User: The target is acyl-CoA-binding protein from Glomeraceae.

Target sequence: MTDINRSAEFDAAAKEFEEVVKNHNPSDEDKLEGYALFKQGSFGDNTKPEPGFFARTDKAKWNAYNTKKGITPEDAQKQYVDFVAKMKEKYGS

Starting antibody Fv, numbered sequentially along each chain: VH: QVQLVQSGAEVKKPGASVKVSCKASGYTFIFSRINWMRQAPGQGLEWMGWIDILLRFATYADKFQGRVTFTLDTSISTAYMELSRLRSDDTAVYYCARAEDMGGGWIIDYWGQGTLVTVSS VL: DVVMTQSPLSLPVTLGQPASISCRSSQSVLESNGLNKLHWYLQKPGQSPQLLIYLASNRFSGVPDRFSGSGSGTDFTLKISRVEAEDVGVYYCMQDFQHPYTFGQGTKLEIK

In silico complex, binder last:
């Protein structure tokens, strides 16, 4: 697919969020929001078909990612940086 | 560069358990999955299941349900596979492999070096 | 289970010549979105498998362009336009359309 330029701030935030998840294991809702913004910022719109009923984790990730459809990769990267800052306040201060 | 480094070879007796580790580096571990496969000597590949790292959710092939458990230590970017009640036909090389969502599915792309587990009396 | 059948199982090839490997699934692995959940791996002697082709036709990063994949539904082909010594090993197709994921029996490619 196309190469999407990832800002240095976005890459740094990804490392920071990984530490938040490792150290605090946030709620599934917060983890899925992080996943969704990371995917949108890295790859753009979700093109994967909706998973079947019994693929619960696939469906949860698909649903979360799909809510970001239409956000440009650049904007999603900015949103991810802001999101991770909020997660650091919520879980790690 | 993506790397998956597995624990060393094991020799076990029938009825015992084995736990193989898989340490990941070079990528964002929490957004991936780890698949487990095995390969008996001179045979093809057999899928055992996967674990989703972010949601800490495991799926097992029916054949292994009840004998295999996938666990995680995310603090050291490590996945584990434990197989219990071993028998001689469990002798195989066990592989972990990363799955990444590449927009079209969870693609198994990078594999560990394999861990030989020998089950003999 | 979806049975993956490869042919040939043994493939001796003269260096520099083309090679072709067939993989047939017992049911379609084509998803409703048009993606074929079929992948090709190479296991070189003494090594772990490595991804060559994903979703039937996409070449994985670092894989030489002499490798190509084609096919849809139940019939898939991996082609090597000019076999090199480093291509020796066992080639596997694998489906992840449904659980359990299943591999073909393997095709052992050797230089004559």
């Amino acid at each position: 697919m196309t190469d999407i330029n990832r800002s240095a701030e976005f890459d740094a935030a990804a490392k920071e969020f990984e530490e938040v998840v490792k150290n605090h294991n946030p709620s599934d809702e917060d983890k899925l929001e992080g996943y969704a913004l990371f995917k949108q910022g890295s790859f753009g719109d979700n093109t994967k078909p909706e998973p079947g009923f019994f693929a619960r984790t696939d469906k949860a990730k698909w649903n979360a990612y799909n809510t970001k459809k239409g956000i440009t990769p650049e904007d999603a990267q900015k949103q991810y940086v802001d999101f991770v800052a909020k997660m650091k306040e919520k879980y790690g201060s | 560069q993506v790397q998956l480094v597995q624990s060393g070879a094991e020799v076990k007796k029938p009825g015992a358990s084995v736990k193989v580790s898989c340490k990941a580096s070079g990528y964002t571990f929490i957004f991936s999955r780890i698949n487990w496969m095995r390969q008996a000597p001179g045979q093809g590949l057999e899928w055992m299941g996967w674990i989703d790292i972010l949601l800490r959710f495991a799926t097992y092939a029916d054949k292994f349900q009840g004998r295999v458990t996938f666990t995680l230590d995310t603090s050291i970017s490590t996945a584990y596979m434990e197989l219990s009640r071993l028998r001689s036909d469990d002798t195989a090389v066990y592989y972990c492999a990363r799955a990444e969502d590449m927009g079209g599915g969870w693609i198994i792309d990078y594999w560990g070096q394999g861990t030989l587990v020998t089950v003999s009396s | 289970d979806v049975v993956m059948t490869q042919s040939p199982l043994s493939l001796p090839v003269t260096l520099g010549q083309p090679a072709s490997i067939s993989c047939r699934s017992s049911q379609s692995v084509l998803e409703s979105n048009g993606l074929n959940k079929l992948h090709w791996y190479l296991q070189k002697p003494g090594q772990s498998p490595q991804l060559l082709i994903y979703l039937a036709s996409n070449r994985f990063s670092g894989v030489p362009d002499r490798f190509s994949g084609s096919g849809s539904g139940t019939d898939f082909t991996l082609k090597i336009s000019r076999v090199e010594a480093e291509d020796v090993g066992v080639y596997y197709c694998m489906q992840d359309f449904q659980h359990p994921y299943t591999f073909g029996q393997g095709t052992k490619l050797e230089i004559k």

Reply: All structures and substitution effects here are inferred from computational predictions rather than measured.

User: What does heavy-chain F31K do in the first round?

Reply: It is expected to give a much weaker binder than the starting design, our reference. F31 rests against target F17, G34, Y35 and F38, a largely nonpolar patch that probably accommodates a charge poorly. The lysine variant cannot be placed reliably.

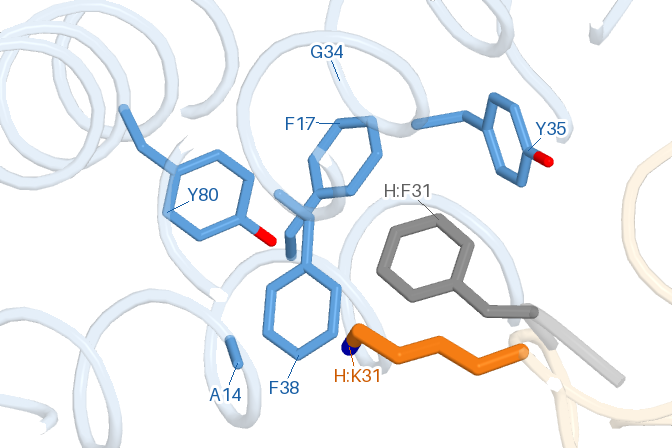
Heavy-chain F31K, with the old side chain gray, the new one orange, and target residues including F17, Y35 and F38 blue. The close-ups each come from a single predicted structure, whose polar contacts are dashed; the description keeps to bonds found in a majority of the models.

User: What about heavy-chain L54F?

Reply: This is computed to be highly unfavorable. L54 fits against target K31 and K61, with a backbone hydrogen bond to K31. Phenylalanine may be too bulky, though its binding arrangement is uncertain.

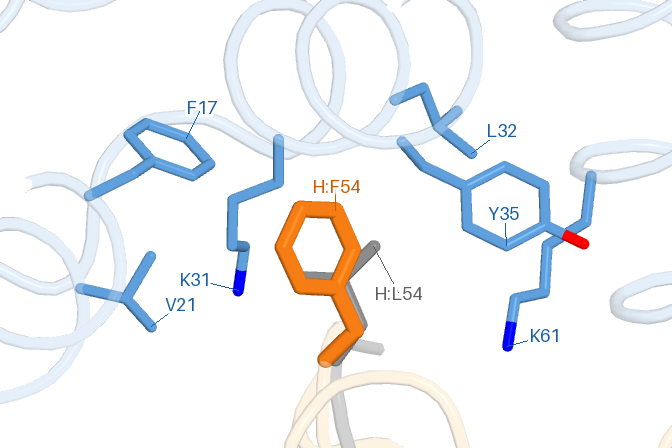
Heavy-chain L54F near target K31, Y35 and K61.

User: And heavy-chain I30K?

Reply: A much weaker binder is expected. I30 lies against target F17, E18 and V21, and lysine plausibly disrupts that partly hydrophobic packing. No dependable model of the complex emerges.

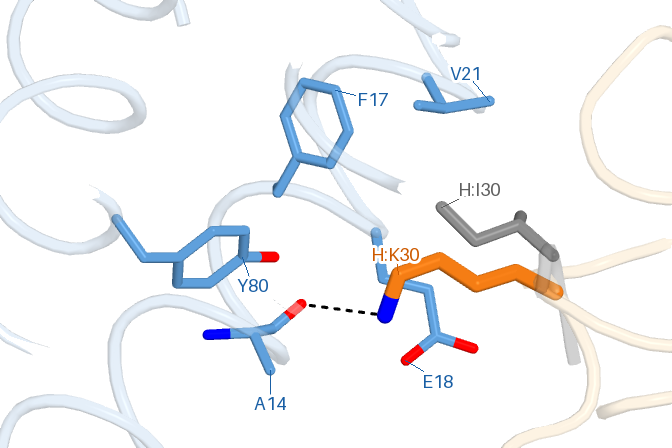
Heavy-chain I30K beside target F17, E18 and V21.

User: How does heavy-chain D101Y fare?

Reply: It is computed to be strongly unfavorable. In CDR-H3, D101 only grazes target Y35, K39 and K48. Tyrosine gains a backbone hydrogen bond to K39, but losing a negative charge near these lysines may cost more.

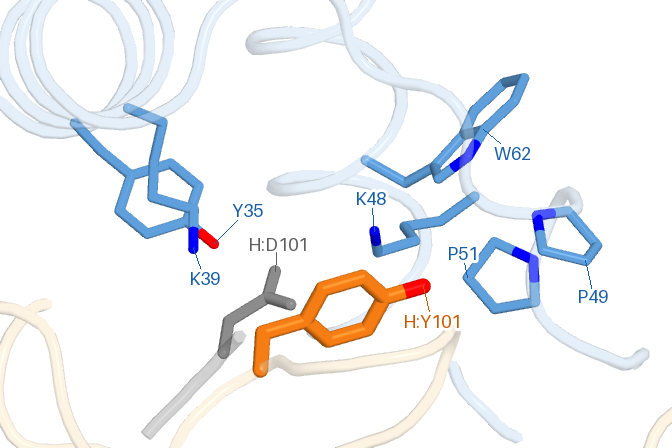
Heavy-chain D101Y with target Y35, K39 and K48.

User: What happens with heavy-chain G103E?

Reply: The variant is expected to be a stronger binder and becomes the reference. Glycine hardly reaches target K48, whereas glutamate hydrogen-bonds to target T47. Heavy-chain D101 also gains a salt bridge to target K48, so the benefit may be partly indirect.

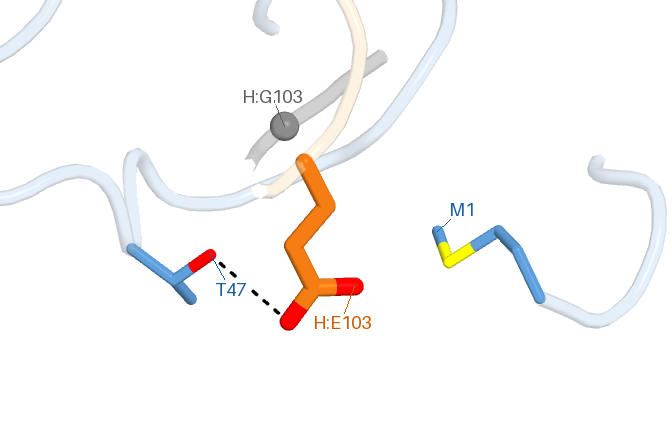
Heavy-chain G103E near target M1 and T47.

User: And heavy-chain W106E?

Reply: It is computed to be about neutral, so the reference stays. Packing against target K61 gives way to a salt bridge with K48. Light-chain E31 and N33 pick up target P49 and T47, but heavy-chain D101 loses hydrogen bonds to target Y35 and K39, perhaps cancelling the gains.

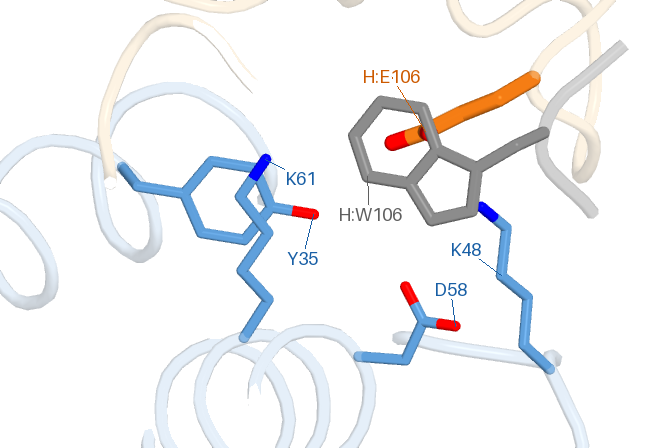
Heavy-chain W106E with target K48, D58 and K61.

User: What does heavy-chain L54K do?

Reply: Binding is expected to be far weaker. Leucine contacts target K31, Y35 and K61 in the reference, so another lysine could meet charge repulsion. The variant's placement is too uncertain to confirm this.

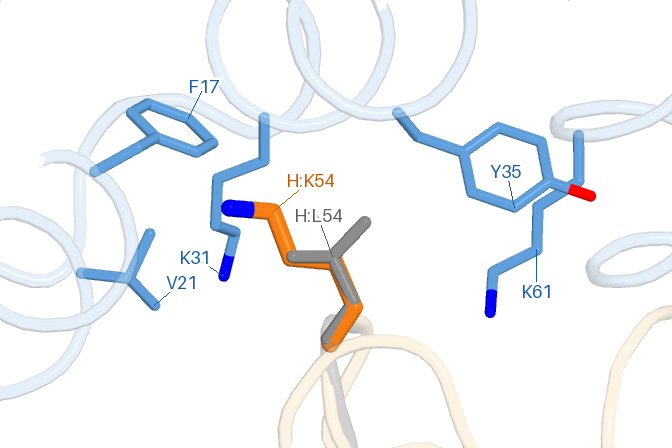
Heavy-chain L54K, overlaid on the reference pose, near target K31, Y35 and K61.

User: And the opposite charge, heavy-chain L54D?

Reply: That too is computed to be very unfavorable. Aspartate keeps the backbone hydrogen bond to target K31 and forms a salt bridge with K61, but leucine's packing disappears. Charge pairing apparently cannot replace it.

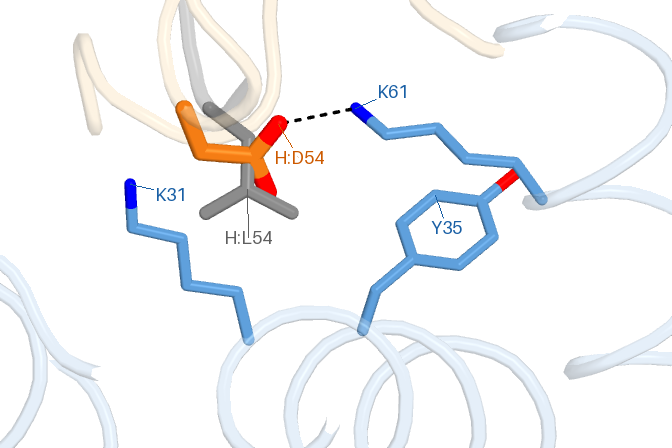
Heavy-chain L54D beside target K31, Y35 and K61.

User: How about heavy-chain L54V?

Reply: Again, a much weaker binder is expected. Valine retains target K31 but loses Y35 and K61, suggesting it is too short. Among other shifts, heavy-chain F29 loses its backbone hydrogen bond to target E18.

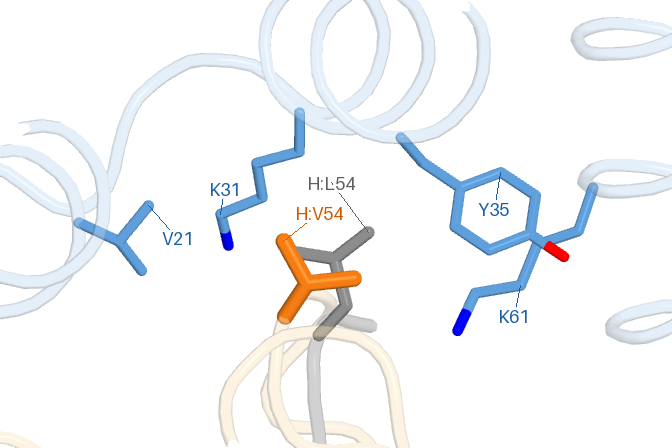
Heavy-chain L54V among target V21, K31, Y35 and K61.

User: What comes of heavy-chain T28L?

Reply: This substitution is computed to be favorable and joins G103E in the reference. Threonine only brushes target E18 and F38, while leucine packs against both and A14. Its longer nonpolar side chain probably extends the CDR-H1 contact surface.

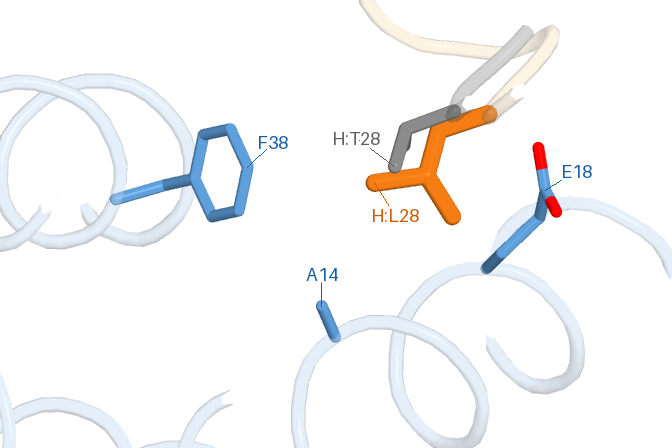
Heavy-chain T28L with target A14, E18 and F38.

User: What if a round combines heavy-chain E100L and W106Y?

Reply: The pair is expected to make a stronger binder, and both are carried forward. Position 106 switches from packing against target K61 to hydrogen-bonding with it, while position 100 has no consistent target contact before or after. Heavy-chain E103 gains packing with target T2 and F43, although heavy-chain L28 loses target F38. Neither substitution can be credited alone.

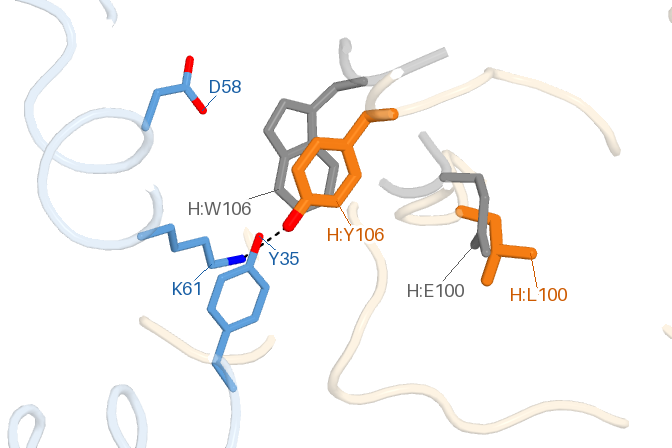
Heavy-chain W106Y and E100L, with target Y35, D58 and K61.

User: And heavy-chain F29S?

Reply: Predicted binding is essentially unchanged, so F29 stays. Serine loses the backbone hydrogen bond to target E18, and heavy-chain L28 loses its packing. Heavy-chain Y27 meets target E18 instead, which may compensate.

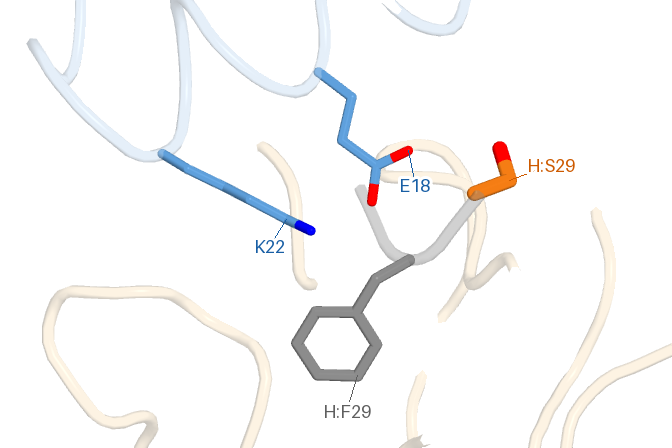
Heavy-chain F29S near target E18 and K22.

User: What about heavy-chain L54M?

Reply: It is computed to be roughly neutral, and leucine is kept. Methionine loses target V21 but preserves packing against K31 and Y35 and the backbone hydrogen bond to K31. A flexible nonpolar side chain of similar size seems acceptable.

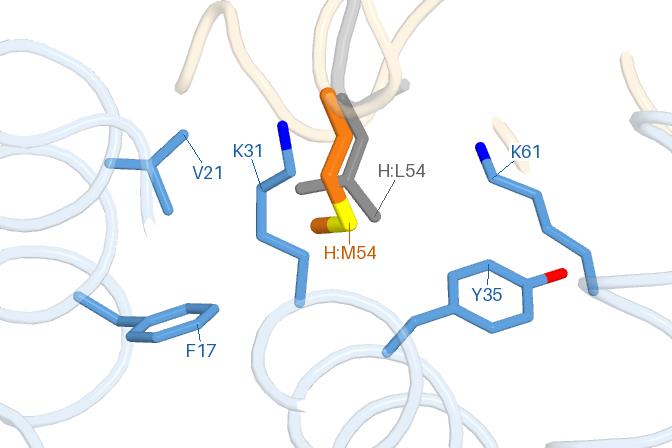
Heavy-chain L54M beside target V21, K31 and Y35.

User: How does heavy-chain M102V compare?

Reply: A similarly strong binder is expected, leaving the reference unchanged. Both residues hydrogen-bond to target K39 through their backbone, which may explain why the swap matters little.

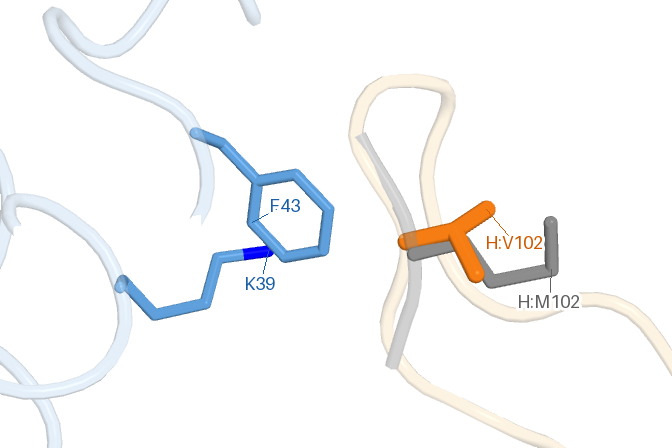
Heavy-chain M102V with target K39 and F43.

User: And heavy-chain F31L together with E103F?

Reply: The combination is computed to be about neutral and is not adopted. Leucine keeps target F38 but loses F17 and Y35. Phenylalanine at 103 keeps target M1 and F43 but gives up glutamate's hydrogen bonds to T2. The contacts do not explain why these losses are tolerated.

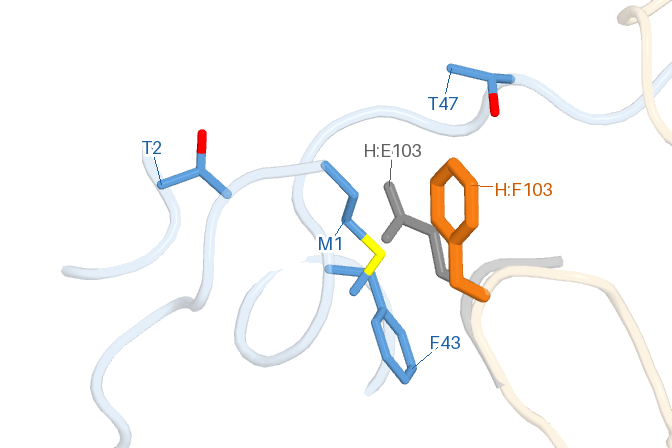
Heavy-chain E103F near target M1, T2 and F43.

User: What about heavy-chain I30K with E103W?

Reply: This variant is expected to be a weaker binder, so the reference stands. Lysine keeps isoleucine's contacts, adding a salt bridge to target E18 and a hydrogen bond to A14. Tryptophan retains target F43 but loses M1 and T2. The earlier I30K result makes lysine a suspect, but this round cannot separate the two effects.

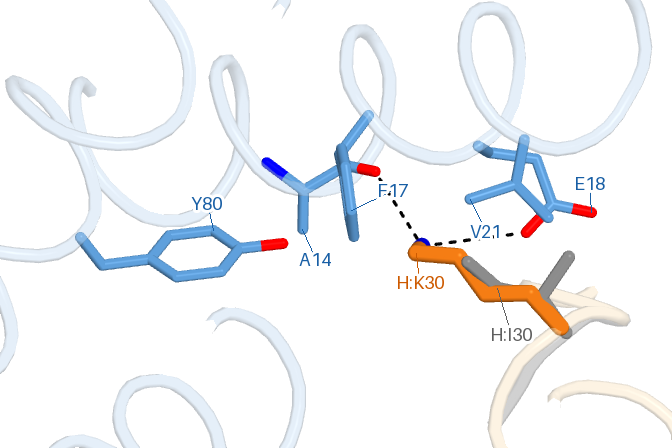
Heavy-chain I30K with target A14, F17, E18 and V21.

User: Which design is best overall?

Reply: The one carrying heavy-chain T28L, E100L, G103E and W106Y, which is expected to be a much stronger binder than the start.

Its sequence: VH: QVQLVQSGAEVKKPGASVKVSCKASGYLFIFSRINWMRQAPGQGLEWMGWIDILLRFATYADKFQGRVTFTLDTSISTAYMELSRLRSDDTAVYYCARALDMEGGYIIDYWGQGTLVTVSS VL: DVVMTQSPLSLPVTLGQPASISCRSSQSVLESNGLNKLHWYLQKPGQSPQLLIYLASNRFSGVPDRFSGSGSGTDFTLKISRVEAEDVGVYYCMQDFQHPYTFGQGTKLEIK

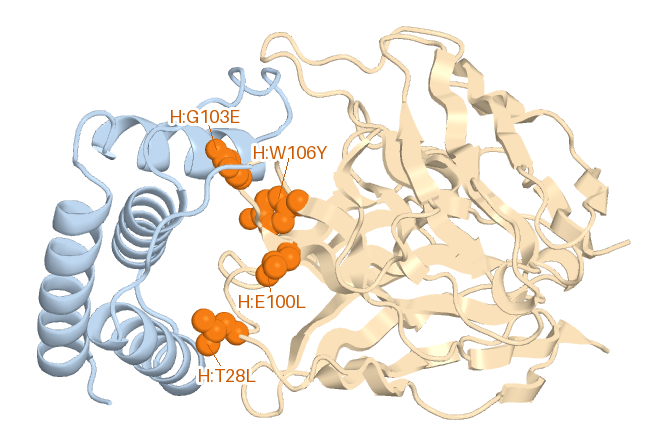
The final complex, with the target pale blue, the binder pale orange and side chains differing from the start as orange spheres.

User: What does this target want from a binder?

Reply: The predictions favor nonpolar side chains at heavy-chain 28, 30 and 31, covering target A14, F17, V21, Y35 and F38. Heavy-chain 54, in CDR-H2, appears especially selective, preferring leucine or methionine against target K31 and Y35.

Around this packing, the favored design makes polar contacts. Heavy-chain D101 pairs with target K39, and heavy-chain E103 and Y106 hydrogen-bond to target T2 and K61. Heavy-chain R33 and D52 and light-chain E31 form salt bridges with target D58, K61 and K48, respectively, though no round tests them. Heavy-chain 29, 102 and 106 tolerate some variation.

The predictions argue against lysine at heavy-chain 30 or 31, tyrosine at 101, and charged, aromatic or shorter side chains at 54, even when a new salt bridge forms.